The target was a DUF86 domain-containing protein from Flavobacteriales, possibly a single domain of it, with the sequence: MKNNTKIFLLHILESIEKLEEITATTSKNQFLENWIIQDAILKNFIVIGEAVANIDEEIKQKYSSVNWRGAKSMRNFIVHEYFSVDLNFVWETILETIPSFKKDLSTIIKDFD

The starting design was a 94-residue minibinder: GKEEKIKLLKELKKALEELHKKMKKEGKASDELLEEAIKALEEVAKGTESKLIKALANIVKTAKDRGYSDERRIRIVGLIIDQVQMKISHLESQ

Co-folded model of the target and the binder:
Amino acid sequence: MKNNTKIFLLHILESIEKLEEITATTSKNQFLENWIIQDAILKNFIVIGEAVANIDEEIKQKYSSVNWRGAKSMRNFIVHEYFSVDLNFVWETILETIPSFKKDLSTIIKDFD
Amino acid sequence: GKEEKIKLLKELKKALEELHKKMKKEGKASDELLEEAIKALEEVAKGTESKLIKALANIVKTAKDRGYSDERRIRIVGLIIDQVQMKISHLESQ
């Protein structure tokens, strides 16, 4: 159980780091015009939400201040509203919400070391 | 400052939750209810200078303008509320 949770947390952090790398090396205009960059970003949000779904509810309750629901709902936007997904929303989510989510998960991982 | 932005976002979340409850109780998300949500989101987007909140307003506007079903509209408003909470949490952690 602990090892499985740590593995999913590490997958989430790895995907977040990929999102951060893309926004650090790519402009918003490049993202809006380049389907390959769009797919890379969208895929990583899906990976994050899927990994969150695999974390035990007991762990989510223990760390209930972490916005697990927000990560799941972001994936649901992408999967269910794909053709209406506002690419500005996707880009701004990386900038305006992901850093604190990363910090929260990094803190949790220390509890499994 | 940051404290004022957090206050605006929390008021926005509460207003959206009240609209969402009404939609779920009635099983309907009329154009008028979506327009209330859009206006609240746009006001707070200006007050917080948040491109994220502005983008959320545009998502609801698309749902209205394209004539999405009541069920789909209700789901979208719920997803919007979750993203507003993500922004609140982000600012509180700064």
């Amino acid at each position: 159980m602990k090892n499985n949770t740590k593995i999913f947390l590490l997958h989430i952090l790895e995907s977040i780091e990929k999102l951060e790398e893309i926004t650090a090396t790519t402009s918003k205009n490049q993202f809006l015009e380049n389907w390959i960059i769009q797919d890379a970003i969208l895929k990583n949000f899906i990976v994050i939400g899927e990994a969150v779904a695999n974390i035990d509810e007991e762990i989510k309750q223990k760390y209930s201040s972490v916005n697990w629901r927000g990560a799941k709902s972001m994936r649901n936007f992408i999967v269910h509203e794909y053709f209406s997904v506002d690419l500005n929303f996707v880009w701004e989510t990386i900038l305006e919400t992901i850093p604190s989510f990363k910090k929260d998960l990094s803190t949790i991982i220390k509890d499994f070391d | 400052g940051k404290e004022e932005k957090i206050k605006l976002l929390k008021e926005l979340k509460k207003a959206l939750e009240e609209l969402h409850k009404k939609m779920k109780k009635e099983g309907k998300a009329s154009d008028e209810l979506l327009e209330e949500a859009i206006k609240a989101l746009e006001e707070v987007a200006k007050g917080t200078e948040s491109k994220l909140i502005k983008a959320l307003a545009n998502i609801v506007k698309t749902a209205k303008d394209r004539g999405y079903s009541d069920e789909r509209r209700i789901r979208i408003v719920g997803l919007i509320i979750d993203q507003v909470q993500m922004k609140i949490s982000h600012l509180e952690s700064q």

The site was a largely helical surface of the target, where F77 and F89 offered aromatic faces and R69, E81, E92 and E96 supplied charge. The binder met it mainly with its third and fourth helices. Every structure and outcome described here was predicted by computation, and none was measured in an assay.

## Mutant 1: L79F

Binder L79, on helix 4, lay against the target's S73 and F77. The swap L79F was expected to enhance affinity, and the mutant became the running best. The phenylalanine kept those neighbours and also reached target M74 and F89, although binder I76 lost touch with target E81. The larger ring probably filled this hydrophobic patch more completely.

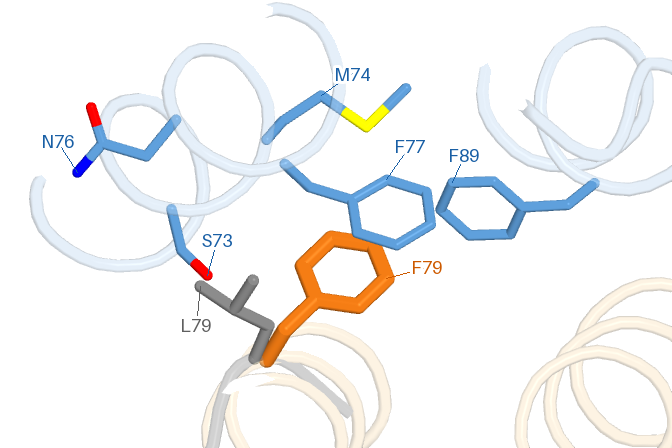
L79F among target S73, M74, N76, F77 and F89, with the old side chain gray, the new one orange and target residues blue. Dashes in these pictures mark polar contacts in a single prediction; only those that persist from model to model count as bonds in the text.

## Mutant 2: L52Y, R72M, D82A

Binder L52, on helix 3, packed against target F89, E92, T93 and E96, its backbone hydrogen-bonding to E96. On helix 4, R72 formed a salt bridge with target E81, and D82 with target R69. With L52Y, R72M and D82A, the mutant scored far below the running best. Both bridges vanished, and although the tyrosine reached target T97, the hydrogen bonds from binder residues 50 to 52 to E96 were lost. Any of these losses could have contributed.

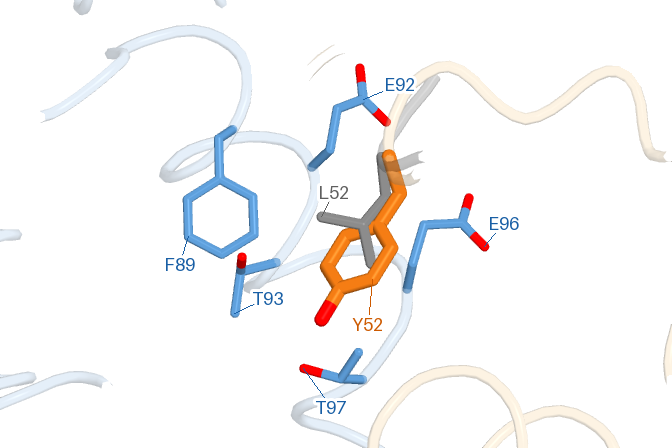
L52Y beside target F89, E92, T93, E96 and T97.

## Mutant 3: L52D, R66K, D82E

L52D replaced the same packed leucine, R66K a helix 3 residue that grazed target S84, and D82E the partner of target R69 and S73. By the model, this mutant was far less likely to bind, and it could not be placed reliably. An aspartate between the target's acidic E92 and E96 was a plausible cause, but was not tested alone.

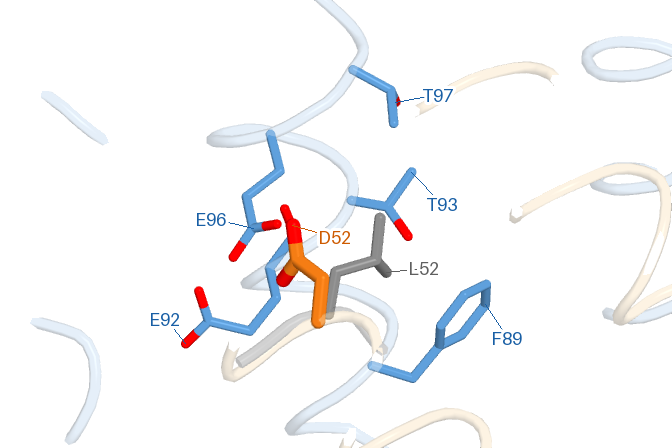
L52D, laid onto the earlier design's pose, with target F89, E92, T93, E96 and T97.

## Mutant 4: I59S

Binder I59, on helix 3, rested on target F77, D86 and F89. I59S was expected to reduce affinity. The serine only brushed D86, and was presumably too small and polar to cover the aromatic rings.

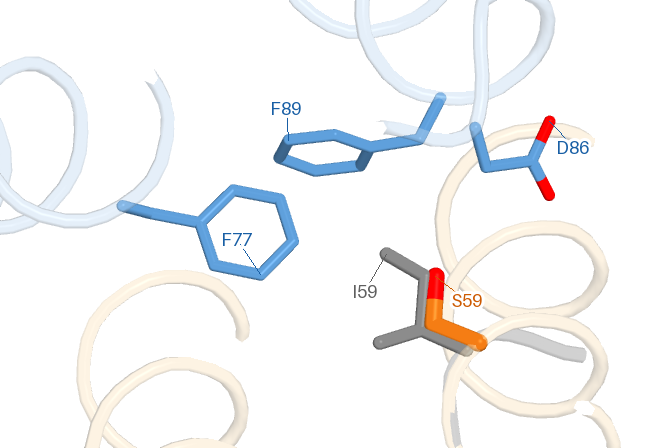
I59S near target F77, D86 and F89.

## Mutant 5: K7R

Binder K7, on helix 1, had no lasting contact with the target. K7R scored about level with the running best and was not kept. The arginine also stayed clear of the interface and preserved the charge, so it probably changed little.

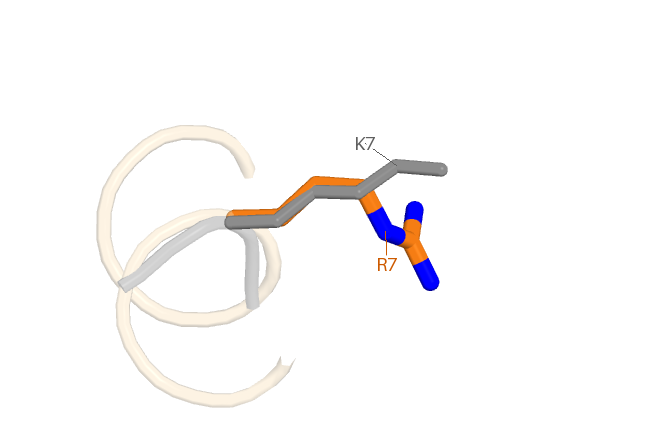
K7R, with no target residue near enough to be drawn.

## Mutant 6: L56W

Binder L56, on helix 3, leaned on target F89. L56W was expected to reduce affinity sharply. The tryptophan still touched F89, but binder S50, K51 and L52 lost their hydrogen bonds to target E96. Its bulk may have pushed the start of helix 3 out of position.

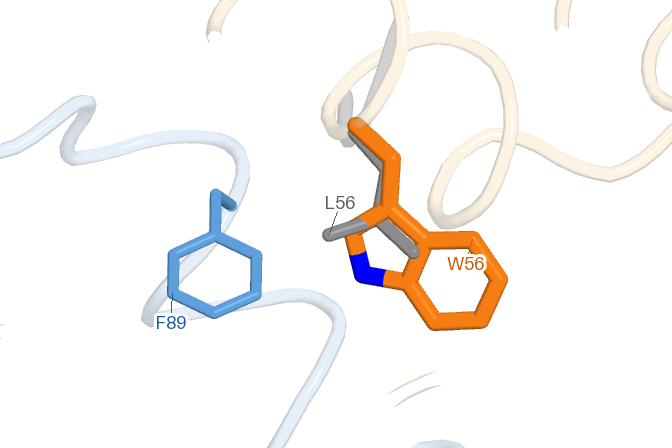
L56W against target F89.

## Mutant 7: H90Y

Binder H90, late in helix 4, packed against target E96, T97, P99 and S100 and hydrogen-bonded to the E96 backbone. H90Y left predicted affinity essentially unchanged and was not adopted. The tyrosine kept the packing without the hydrogen bond, suggesting that the bond was dispensable when a ring covered this surface.

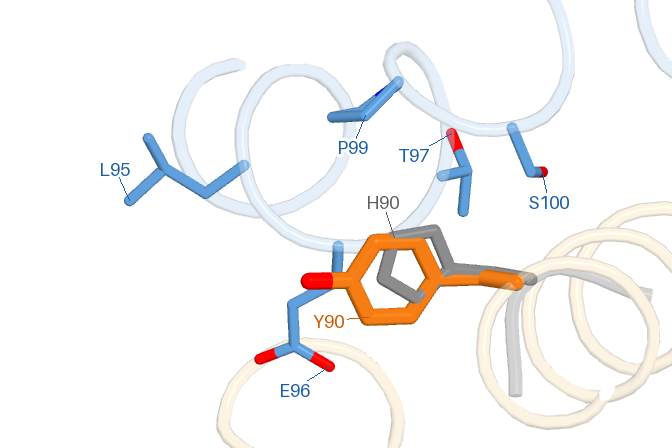
H90Y with target L95, E96, T97, P99 and S100.

## Mutant 8: R72H, F79D, M86I

Binder R72 paired with target E81, F79 occupied the patch around target M74, F77 and F89, and M86, on helix 4, touched target N67, G70 and T97. Together, R72H, F79D and M86I scored far below the running best. The isoleucine kept the same neighbours, the histidine made only a hydrogen bond to E81, and the aspartate fell short of M74 and F89. A charge in that hydrophobic patch was probably costly, though its share could not be separated.

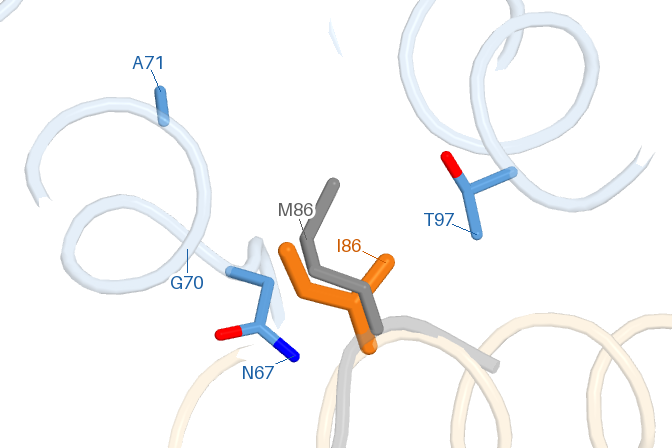
M86I beside target N67, G70, A71 and T97.

## Mutant 9: L56P, Q85E, K87E

Binder L56 touched target F89, while on helix 4, Q85 skimmed target N67 and K87 formed a salt bridge with target E96. L56P, Q85E and K87E made binding far less likely, by the model, and no dependable pose emerged. Proline could have distorted helix 3, and glutamate at 87 could have repelled E96.

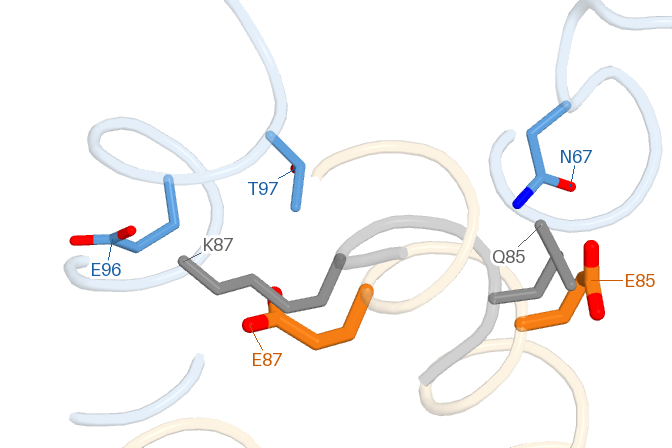
K87E and Q85E with target N67, E96 and T97.

## Mutant 10: K24E, L56M, S89N

Binder K24, on helix 1, made no steady target contact, L56 lay on target F89, and S89, on helix 4, grazed target N67 and S100. Carrying K24E, L56M and S89N, the mutant scored above the running best and replaced it. The glutamate stayed off the interface, the methionine still lay on F89, and the asparagine lightly touched target S65, N67 and S100. These contacts did not explain the gain.

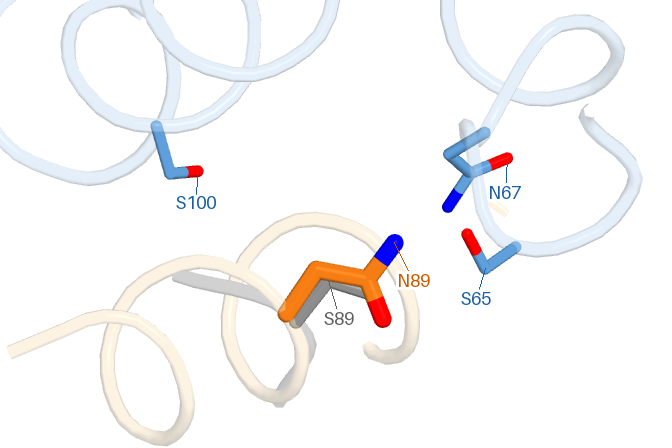
S89N near target S65, N67 and S100.

## Mutant 11: K51R, F79M, K87M

Binder K51, on helix 3, packed against target E92 and bonded to E96 through its backbone. F79 sat against target F77 and its neighbours, and K87 paired with E96. The swaps K51R, F79M and K87M were expected to reduce affinity greatly, and the model settled on no trustworthy pose. Giving up a ring and a salt bridge at once may have been responsible.

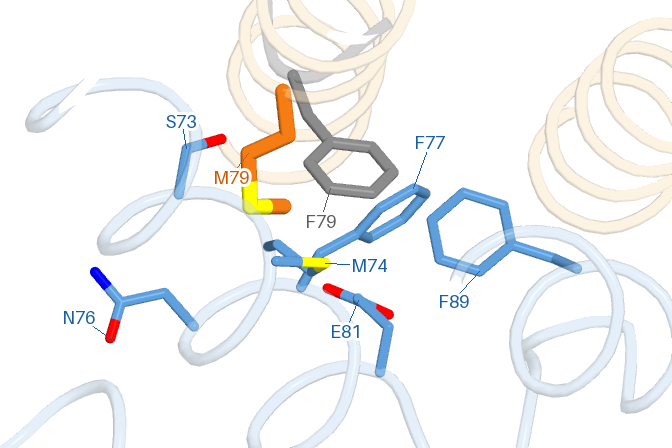
F79M among target S73, M74, N76, F77, E81 and F89.

## Mutant 12: L52N, R72Y, H90K

Binder L52 nestled between target F89 and E96, R72 bridged to target E81, and H90 covered target E96, T97, P99 and S100. The combination of L52N, R72Y and H90K scored far below the running best. The asparagine gained a hydrogen bond to target T93, but the tyrosine merely packed on E81 and the lysine missed T97 and P99. The new bond apparently could not offset the lost packing and charge pairing.

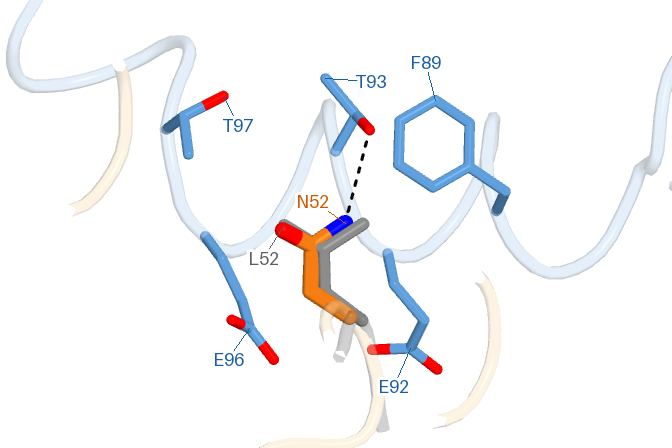
L52N with target F89, E92, T93, E96 and T97.

## Mutant 13: L52Y, M56F, R75S

Binder L52 and M56 both lay on target F89, and R75, on helix 4, formed a salt bridge with target E81. With L52Y, M56F and R75S, the mutant was far less likely to bind, by the model. Both new rings touched F89, but residues 50 to 52 lost their hydrogen bonds to target E96, and the serine left E81. Crowding on helix 3 and the missing bridge may both have mattered.

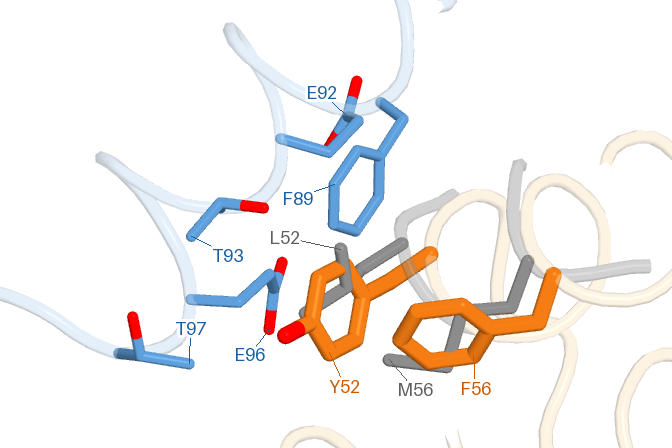
L52Y and M56F beside target F89, E92, T93, E96 and T97.

## Mutant 14: N89S

Binder N89 made glancing contact with target S65, N67 and S100. N89S, which restored the starting residue, scored about the same as the running best and was not retained. The serine hydrogen-bonded to N67 with no evident benefit, so S89N was unlikely to account for the gain in mutant 10.

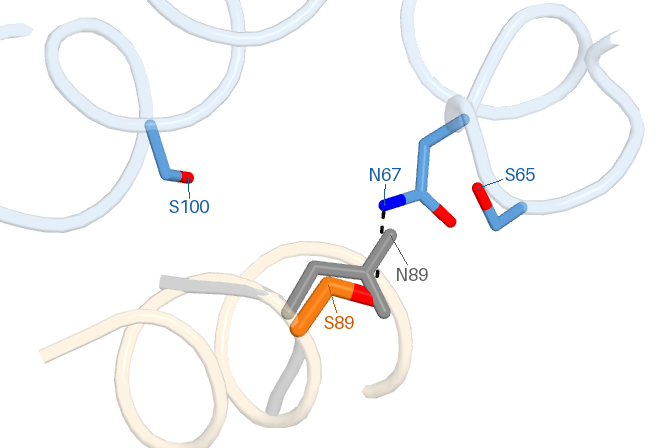
N89S near target S65, N67 and S100.

## Mutant 15: L52F

L52F alone replaced the binder leucine that touched target F89, E92, T93 and E96. It was expected to reduce affinity. The ring reached target T97, but the backbone hydrogen bonds from residues 51 and 52 to E96 disappeared, as did binder M86's contact with target F101. As with tyrosine, a ring here seemed to hold the binder's backbone away from E96.

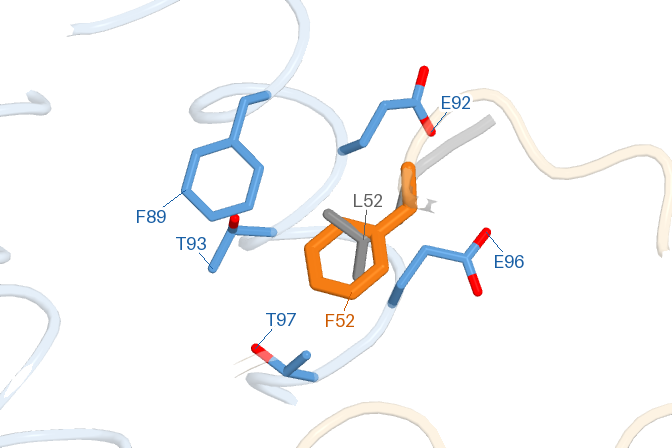
L52F against target F89, E92, T93, E96 and T97.

## Mutant 16: H90F

H90F exchanged the binder histidine that lay over target E96, T97, P99 and S100. Predicted affinity held roughly steady, and the running best stood. Like tyrosine, phenylalanine preserved the packing and gave up the bond to the E96 backbone, again suggesting that a ring was enough.

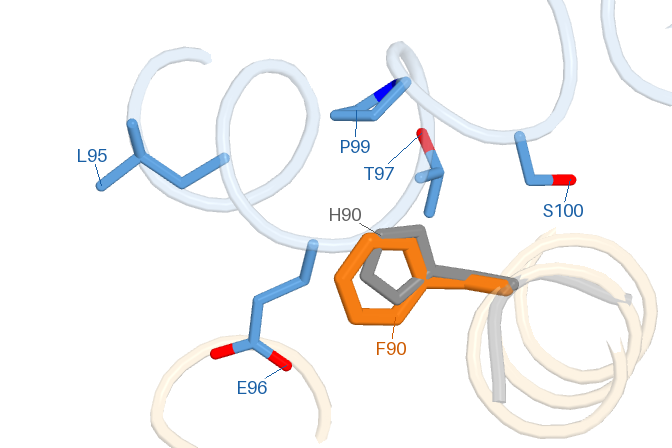
H90F with target L95, E96, T97, P99 and S100.

## Mutant 17: A55P, M56L, N89S

Binder A55 and M56, on helix 3, touched target F89, and binder N89 brushed target N67. With A55P, M56L and N89S, the mutant was about as likely to bind, by the model, and was not carried forward. The proline added contacts with target D86 and N88, the leucine stayed on F89 and the serine bonded to N67, while binder L52 lost its backbone bond to target E96. Proline may have been tolerated because position 55 lay early in the helix.

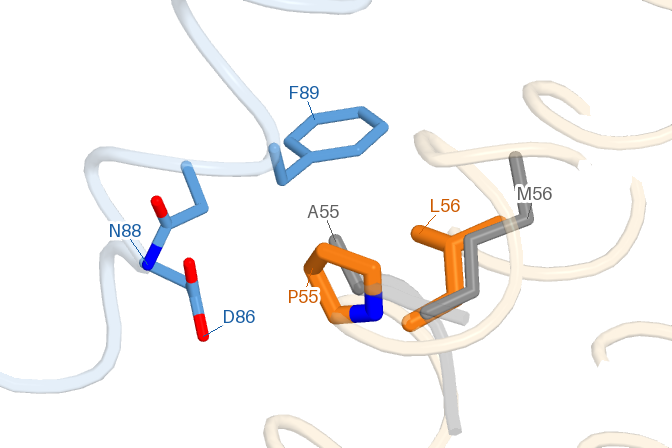
A55P and M56L beside target D86, N88 and F89.

## Mutant 18: M86F

Binder M86 packed against target N67, G70, T97 and F101. M86F scored on a par with the running best and was not kept. The ring added target A71, and binder D82, Q85 and N89 made new contacts around target S65 and N67. The position seemed to have room for a ring, but the extra contacts brought no predicted gain.

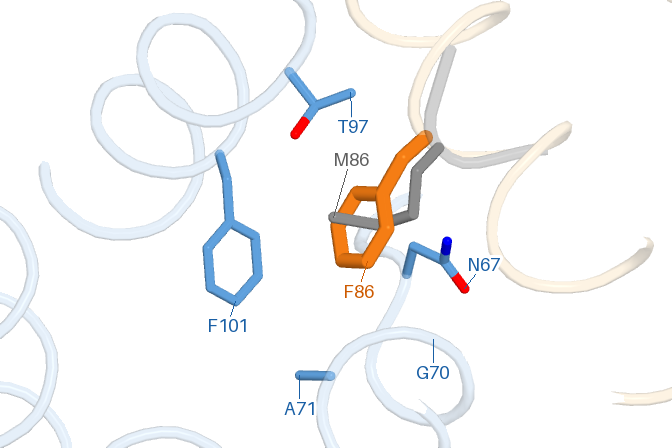
M86F among target N67, G70, A71, T97 and F101.

## The final design and the site's preferences

The best design overall was mutant 10, which carried K24E, L56M, L79F and S89N. It scored far above the start, with a confidently predicted interface.

Its sequence was: GKEEKIKLLKELKKALEELHKKMEKEGKASDELLEEAIKALEEVAKGTESKLIKAMANIVKTAKDRGYSDERRIRIVGFIIDQVQMKINHLESQ

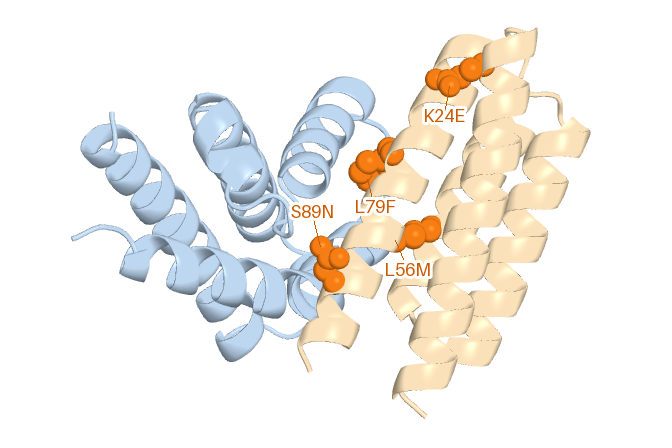
The final complex, with the target pale blue, the binder pale orange and side chains that differ from the start as orange spheres.

The predictions favored a hydrophobic centre over the target's F77 and F89: phenylalanine at binder position 79, isoleucine at 59, leucine at 52, and leucine or methionine at 56. Around it, the best design paired binder R72 and R75 with target E81, D82 with target R69, and K87 with target E96. Every mutant that broke one of these pairs scored far lower, although each carried other swaps too. Binder Q83, never varied, hydrogen-bonded to target G70 and S73.

The far end of helix 4 was more permissive, accepting methionine or phenylalanine at 86, serine or asparagine at 89, and histidine, tyrosine or phenylalanine at 90. The predictions argued against aromatic bulk at 52 or 56, which disturbed the hydrogen bonds between binder residues 50 to 52 and target E96, and against a small polar residue at 59. Less certainly, they also disfavored acidic side chains at 52, 79 or 87.